# Mutations in a minibinder against Erysipelothrix NusB

The binder covered a largely helical surface of the transcription antitermination factor NusB from Erysipelothrix sp., where hydrophobic side chains lie among charged residues and short loops. The binder itself was an 88-residue miniprotein that met this surface with two helices.

Target sequence: MIRQNERENAMIYLYQMLVKAEAKIEDILGDDGLLSDDFSGVIDNVLENIRNYRTLLDQQLIDWTFERLGFIEQAILLLALAEQKVLDTPKSVIIDEAIILSKKFSDEDSYKLVNATLDKVIQ

Starting binder sequence: SKIREIMAKIEKLKKILRKEVEEVRKEQKVLKEIEKLVKEAGLPGDIQEKNENSLWNIRNELQARLLALQVAISKLENMYARLEKILQ

A model of the two together, with the target as the first chain:
């Protein structure tokens, strides 16, 4: 609950990295868009492990490959995997928060894919 | 007071932006229908790939628009909260 805005900011930052945008997150979100120390570590983990995370996600996606997902779905899935490793957030919290992000920033049905994929990938 | 007038205008703009979010959702639904039909059609290889690439690009454009709208709404919510604290 208390980290919902921090997860949103981290997801948006990853989205910008995936689309290779030059804009800084603070230019988009202003003072409200700074990354916390905890989620700066999560972002670093994504960047260090992105190949491995893409491989894991690719193995669990049905009818899709990771690279064919929209950039928002890619960001949500990568964030969820890294959060578990870095912050030891419980699986149920990670999945619930990923569903909230999906419902807010992706299309209406993407949460089903996010839920199913993360349920299989997160231990 | 002027603060309450600003807060009322913030709520009005948020309502307008939420209607725009609804329109993007309608567009996403139609795009998903097109994606399903294109997948089922089994078009000749290069045409299928070109169509799928176009759909992927359009899907990302709609998500970018949705993101921009949600960010604007969030900024308005933060403004409202700061003004509300002044009245408290």
């Amino acid at each position: 609950m208390i980290r919902q805005n921090e997860r949103e900011n981290a997801m948006i930052y990853l989205y910008q990295m995936l689309v290779k945008a030059e804009a800084k997150i603070e230019d988009i979100l202003g003072d409200d868009g700074l990354l916390s120390d905890d989620f700066s570590g999560v972002i670093d983990n994504v960047l260090e492990n992105i190949r491995n995370y893409r491989t894991l996600l690719d193995q669990q996606l049905i009818d899709w490959t990771f690279e064919r997902l929209g950039f928002i779905e890619q960001a949500i899935l990568l964030l969820a995997l890294a959060e578990q490793k870095v912050l030891d957030t419980p699986k149920s919290v990670i999945i619930d928060e990923a569903i909230i992000l999906s419902k807010k920033f992706s299309d209406e049905d993407s949460y089903k894919l996010v839920n199913a994929t993360l349920d299989k990938v997160i231990q | 007071s002027k603060i309450r007038e600003i807060m009322a205008k913030i709520e009005k703009l948020k309502k307008i932006l939420r209607k725009e979010v609804e329109e993007v959702r309608k567009e996403q639904k139609v795009l998903k229908e097109i994606e399903k039909l294109v997948k089922e059609a089994g078009l000749p290889g290069d045409i299928q790939e070109k169509n799928e690439n176009s759909l992927w690009n359009i899907r990302n454009e709609l998500q970018a628009r949705l993101l921009a709208l949600q960010v604007a709404i969030s900024k308005l919510e933060n403004m409202y909260a700061r003004l509300e604290k002044i009245l408290q």

All structures and effects on binding described here were computed from models of the interface, and none was measured. Each design was made from the current lead, initially the starting binder, and compared with it.

## Design 1: R59V/L67Y/R82N

The R59V/L67Y/R82N variant had weaker predicted binding than the starting binder. In the lead's second helix, R59 hydrogen-bonded to the backbone of target R68, L67 packed against target I12, Y15 and F105, and R82 formed a salt bridge with target D32. The variant could not be placed reliably on NusB, and the loss could not be assigned to any one mutation.

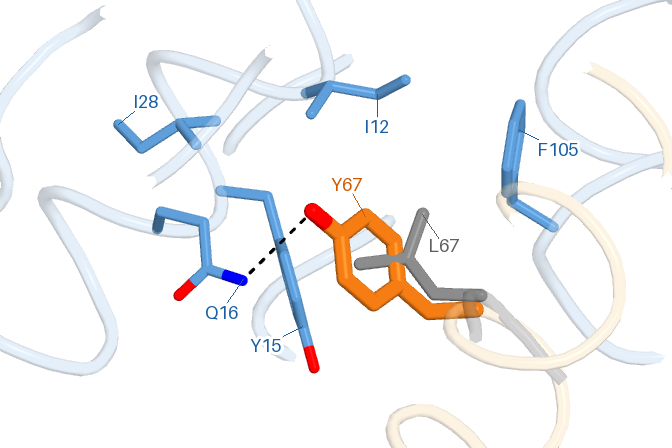
L67Y near target I12, Y15 and F105, with the old side chain in gray, the new one in orange and target residues in blue. Each close-up shows one of several predicted models, with close polar atoms joined by dashes; the text counts only contacts that most of the models share.

## Design 2: L66S

In the model, L66S appeared to leave the binder worse at binding NusB. L66, in the second helix, had rested against target F105, whereas the serine variant had no dependable bound structure. A small polar side chain was probably a poor substitute for leucine beside this aromatic ring.

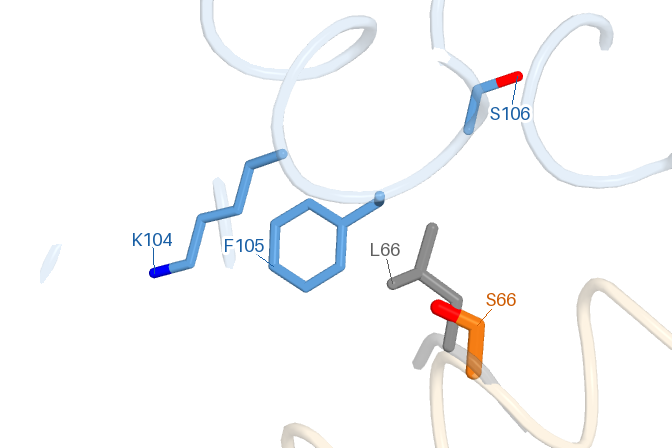
L66S near target K104, F105 and S106.

## Design 3: V71L

Carrying V71L, the binder was predicted to bind about as well as the current lead, which was retained. Binder V71 had packed against target L29, while leucine only grazed target I12, I28 and L29. Nearby, binder K75 lost its contacts with target I28 and L29. The extra hydrophobic bulk seemed to bring no closer fit.

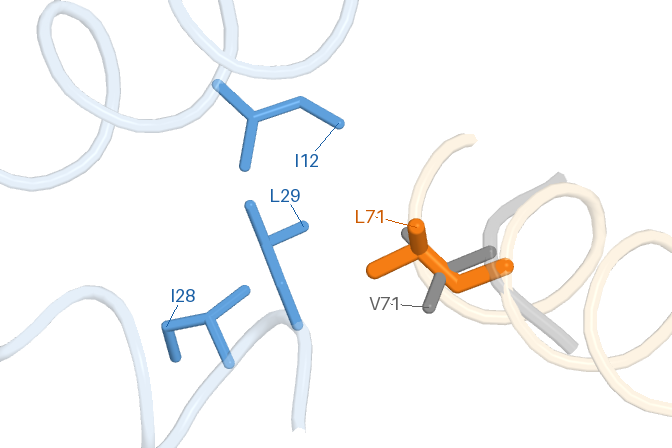
V71L near target I12, I28 and L29.

## Design 4: K75H

The K75H variant was dropped, with poorer predicted binding. Binder K75 had hydrogen-bonded to the backbone of target I28 and lain against target L29. With histidine, the binder's position became uncertain. The shorter, stiffer side chain may have lacked the reach of lysine.

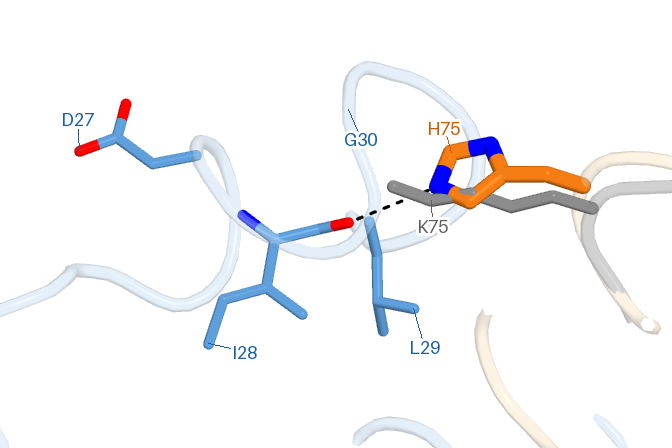
K75H near target I28 and L29.

## Design 5: A8E/K39D/S74T

With A8E/K39D/S74T in place, predicted binding stayed level, and the lead was unchanged. Binder positions 8 and 39, in the first helix, had no persistent target contact before or after. In the second helix, S74 had brushed target K104, and threonine made similarly faint contact with target Q4, E8 and K104.

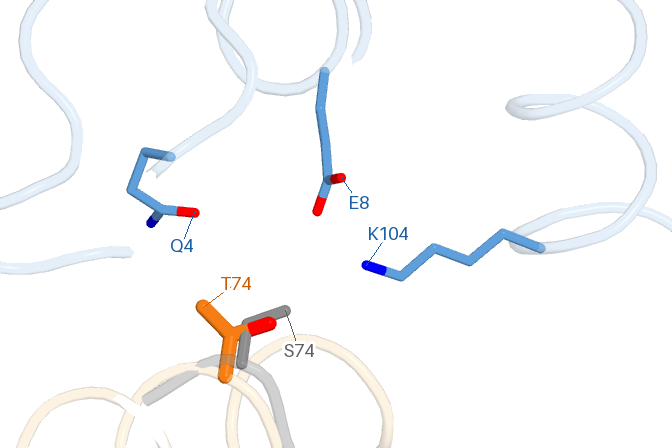
S74T near target Q4, E8 and K104.

## Design 6: Q28H/Q63K/Q70K

For Q28H/Q63K/Q70K, computed binding was weaker than that of the current lead. Binder Q28 had only skimmed target S106 and D107, but the other two glutamines were well engaged. Q63 packed against target I72 and hydrogen-bonded to E73 and S106, while Q70 bonded to the target's K104 backbone and packed against K104 and F105. No credible complex emerged for the variant. Lysine cannot accept hydrogen bonds as glutamine does, and it may have been repelled by target K104, but these effects were not separated.

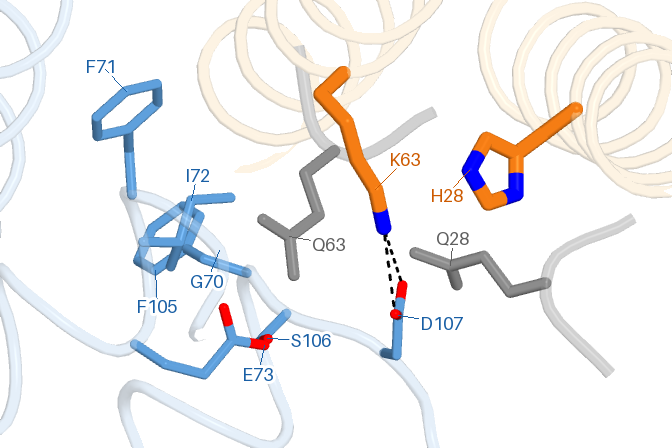
Q63K and Q28H near target I72, E73, S106 and D107.

## Design 7: Q28F

Q28F appeared to improve binding in the model, and this design became the current lead. Where glutamine had made only glancing contact from the first helix, phenylalanine packed against the target loop at S106 and D107. The broad ring apparently outweighed losses elsewhere: the salt bridge from binder K29 to target E108, the packing of binder L67 against target I12, and the hydrogen bond from binder K75 to the target's I28 backbone.

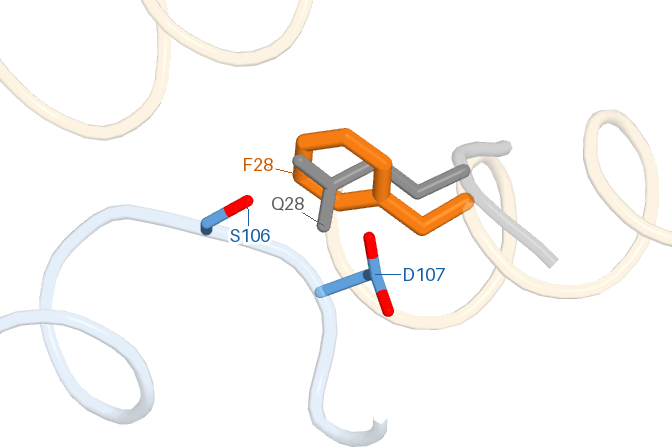
Q28F near target S106 and D107.

## Design 8: F28H

With F28H, the design was predicted to be a weaker binder than the current lead. Histidine packed against target S106 and D107 just as phenylalanine had, so the contacts did not explain the difference. Its smaller, more polar ring may have gained less from being buried.

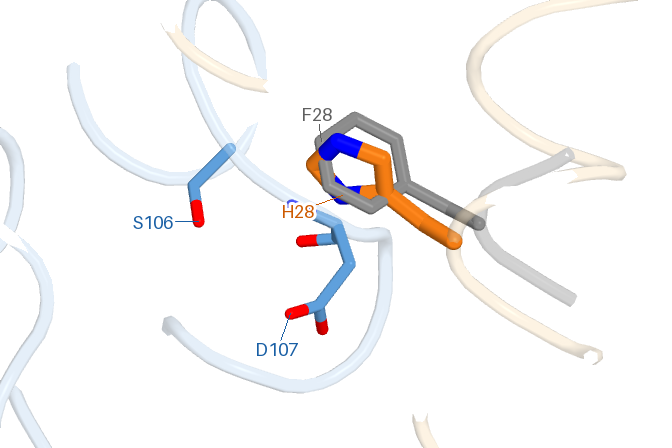
F28H near target S106 and D107.

## Design 9: R25Q/A64M/L66S

The R25Q/A64M/L66S variant was set aside, its predicted binding being much weaker. Binder R25 had hydrogen-bonded to the backbone of target K103, K104 and S106, near a helix end where carbonyl groups tend to suit arginine. Binder A64 had lightly touched target Y15, and L66 had packed against target F105 and S106. The model gave no trustworthy arrangement for the variant. L66S had been unfavorable alone, but the shares of the other mutations were unknown.

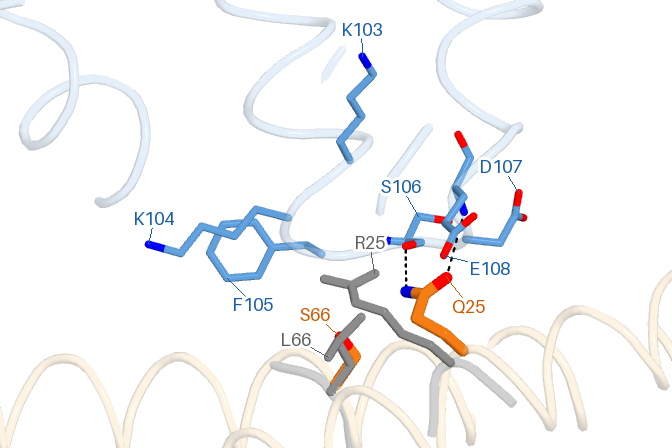
R25Q and L66S near target K103, K104, F105 and S106.

## Design 10: N60V

With N60V, predicted binding fell sharply. N60, in the binder's second helix, had both packed against target F71 and hydrogen-bonded to its backbone, and the variant could not be positioned with confidence. Valine's side chain cannot form that bond, which suggested that this site needed a polar partner despite the neighboring ring.

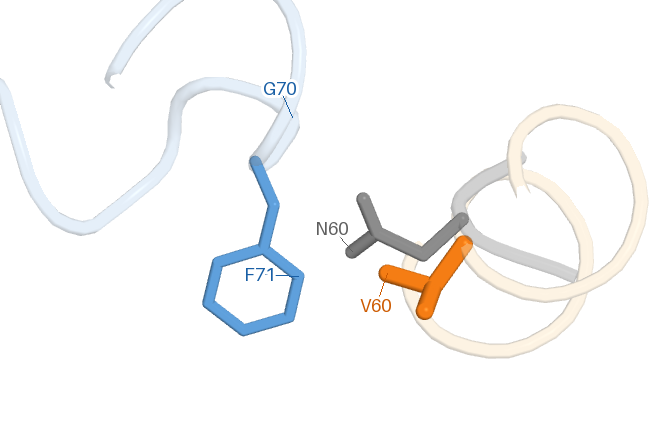
N60V near target G70 and F71.

## Design 11: S74R

The S74R variant had far stronger predicted binding than the current lead and replaced it. Serine had scarcely reached target E8 and K104. Arginine formed salt bridges with target E8 and D32, hydrogen-bonded to target N9 and packed against target L29. Its long chain and charged tip seemed well matched to this acidic patch with a hydrophobic edge. Binder L67 also regained target I12, binder K75 packed against target I28, and binder Q63 bonded to the backbone of target I72.

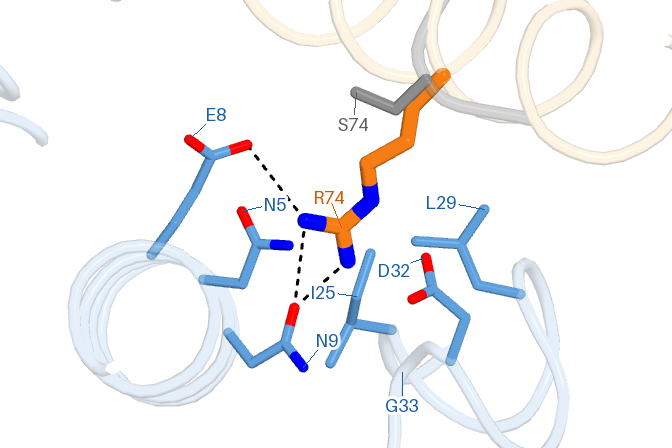
S74R near target E8, N9, L29 and D32.

## Design 12: F28E/V71A/N78L

In the model, F28E/V71A/N78L left the binder much worse at binding NusB. E28 kept contact with target D107 but not S106, placing like charges together. A71 no longer reached target L29, and L78 lay against target D32 without asparagine's hydrogen bond. Binder R59 also exchanged its bonds to target S106 and D107 for one to the target's R68 backbone. Any of the mutations could have contributed.

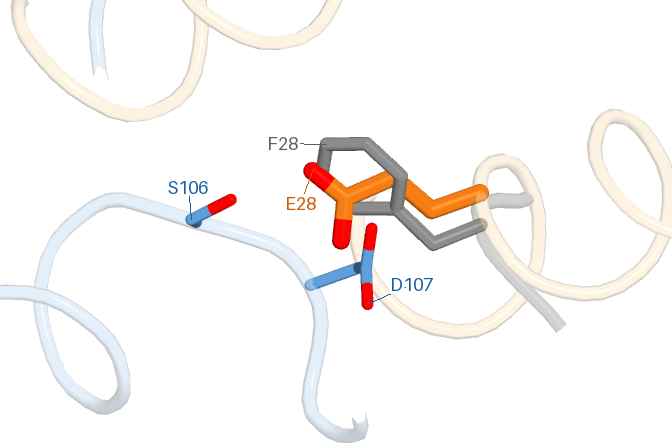
F28E near target S106 and D107.

## Design 13: R74Y

Carrying R74Y, the binder was expected to bind more weakly than the current lead. Tyrosine packed against target L29 and D32 and hydrogen-bonded to the D32 backbone, but lacked arginine's salt bridges and its bond to target N9. Binder K75 gained a salt bridge with target D32, while binder E52 and W56 lost contacts with target R68. Bulk and hydrogen bonding apparently did not replace the charge at position 74.

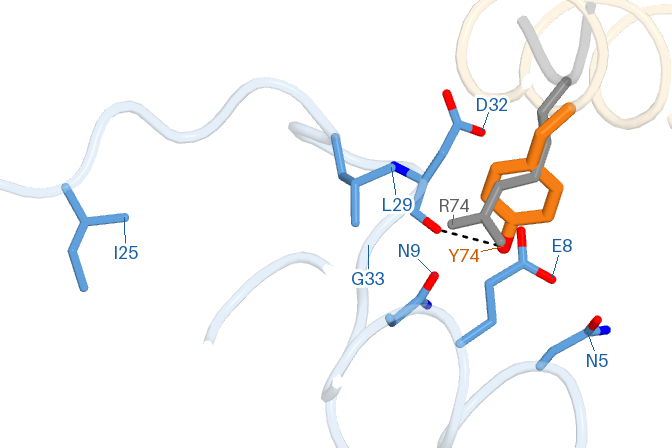
R74Y near target E8, N9, L29 and D32.

## Design 14: K29V

The K29V variant brought neither gain nor loss in predicted binding and was not carried forward. By this stage binder K29 only brushed target E108, and valine made no lasting contact. Some interactions lapsed elsewhere, including binder R74 packing against target L29, without evident cost.

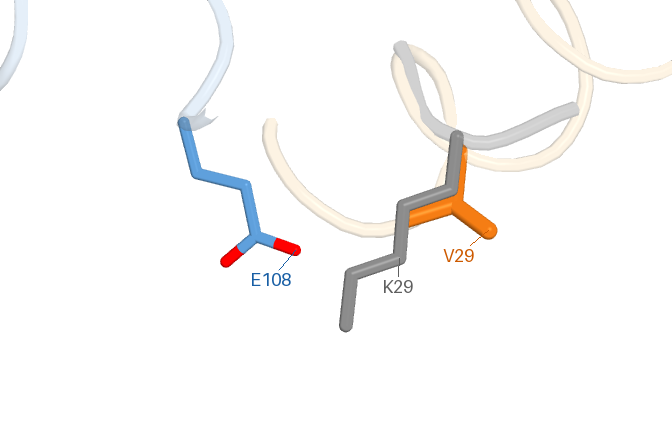
K29V near target E108.

## Design 15: R74T

With R74T in place, predicted binding declined. Threonine only grazed target E8 and K104, giving up arginine's interactions with target E8, N9, L29 and D32. Binder R82 formed a salt bridge with target D32 instead, apparently without compensating. Like serine, threonine seemed too short to engage the acidic patch and had no charge to offer it.

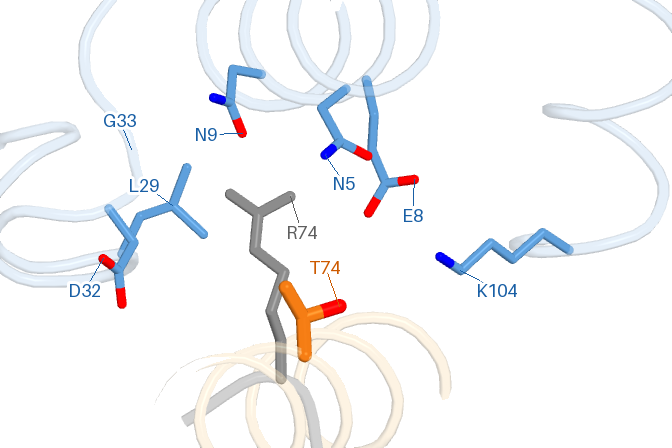
R74T near target E8, N9, D32 and K104.

## Design 16: E35K/R59F/A64G

For E35K/R59F/A64G, predicted binding was stronger than that of the current lead, and all three mutations were kept. Binder R59 had formed salt bridges with target E73 and D107 and a hydrogen bond to S106, whereas F59 packed against target G70, E73 and D107. Binder position 35 made no stable contact with either residue, and position 64 remained in slight contact with target Y15. Binder R25 also came to rest against target E108, and binder Q63 bonded to the target's F71 backbone. The new ring was a plausible contributor, but it was never tested alone.

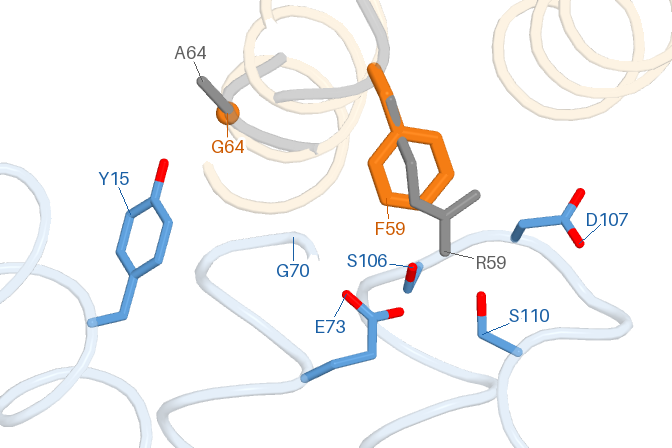
R59F and A64G near target Y15, G70, E73 and D107.

## Design 17: F28Q

F28Q appeared to make the binder much worse at binding NusB in the model. Glutamine retained packing against target D107 but not S106, and binder K32 lost its packing and salt bridge with D107. The phenylalanine ring may therefore have both covered the loop and helped to position its neighbor.

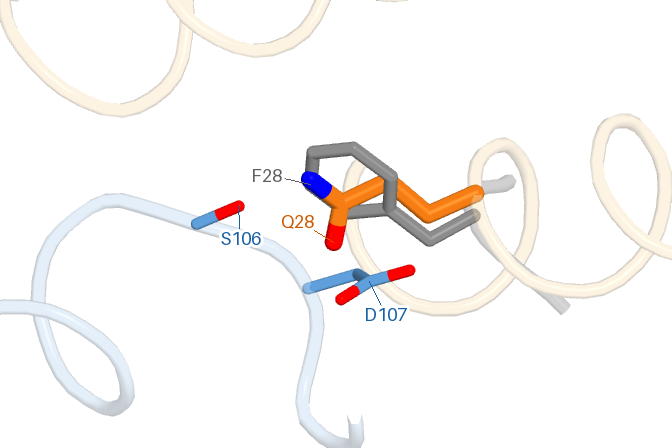
F28Q near target S106 and D107.

## The final design and the preferences of NusB

The best design overall was design 16, which carried Q28F/E35K/R59F/A64G/S74R. Its predicted binding was far stronger than that of the starting binder, and its interface was modelled with confidence.

Final binder sequence: SKIREIMAKIEKLKKILRKEVEEVRKEFKVLKEIKKLVKEAGLPGDIQEKNENSLWNIFNELQGRLLALQVAIRKLENMYARLEKILQ

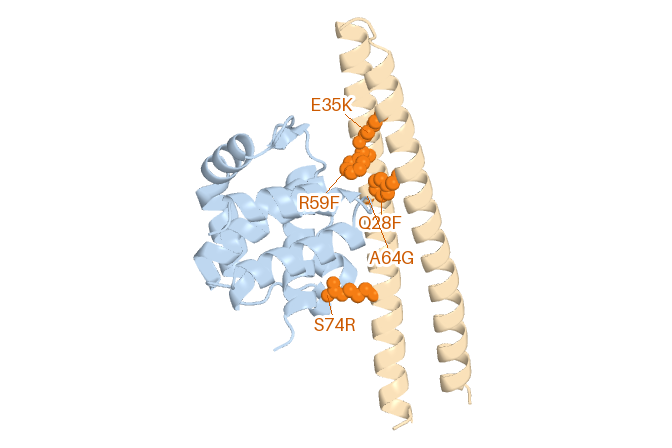
The whole final complex, with the target in pale blue, the binder in pale orange and side chains that differ from the start as orange spheres.

The predictions favored a long, positively charged side chain at binder position 74, facing target E8, N9 and D32, where arginine outperformed serine, threonine and tyrosine. At binder position 28, they favored a nonpolar aromatic ring over the target's S106–D107 loop, with phenylalanine preferred to histidine or glutamine. Single mutations also supported keeping the binder's hydrophobic L66 against target F105, its amide N60 at the target's F71 backbone, and its long K75 beside target I28 and L29.

Binder R25, Q63, L67, Q70 and N78 were changed only in combinations, all unfavorable, so the case for keeping each was less direct. The evidence for F59 likewise came from a combination. Binder W56, against target R68 and F71, and binder K32, paired with target D107 and D109, were never varied. Binder positions 8, 29 and 39 appeared tolerant, and leucine at 71 offered no advantage over valine. The predictions argued chiefly against shortening or neutralizing R74, making positions 28 or 66 polar, and removing the hydrogen-bonding group of N60.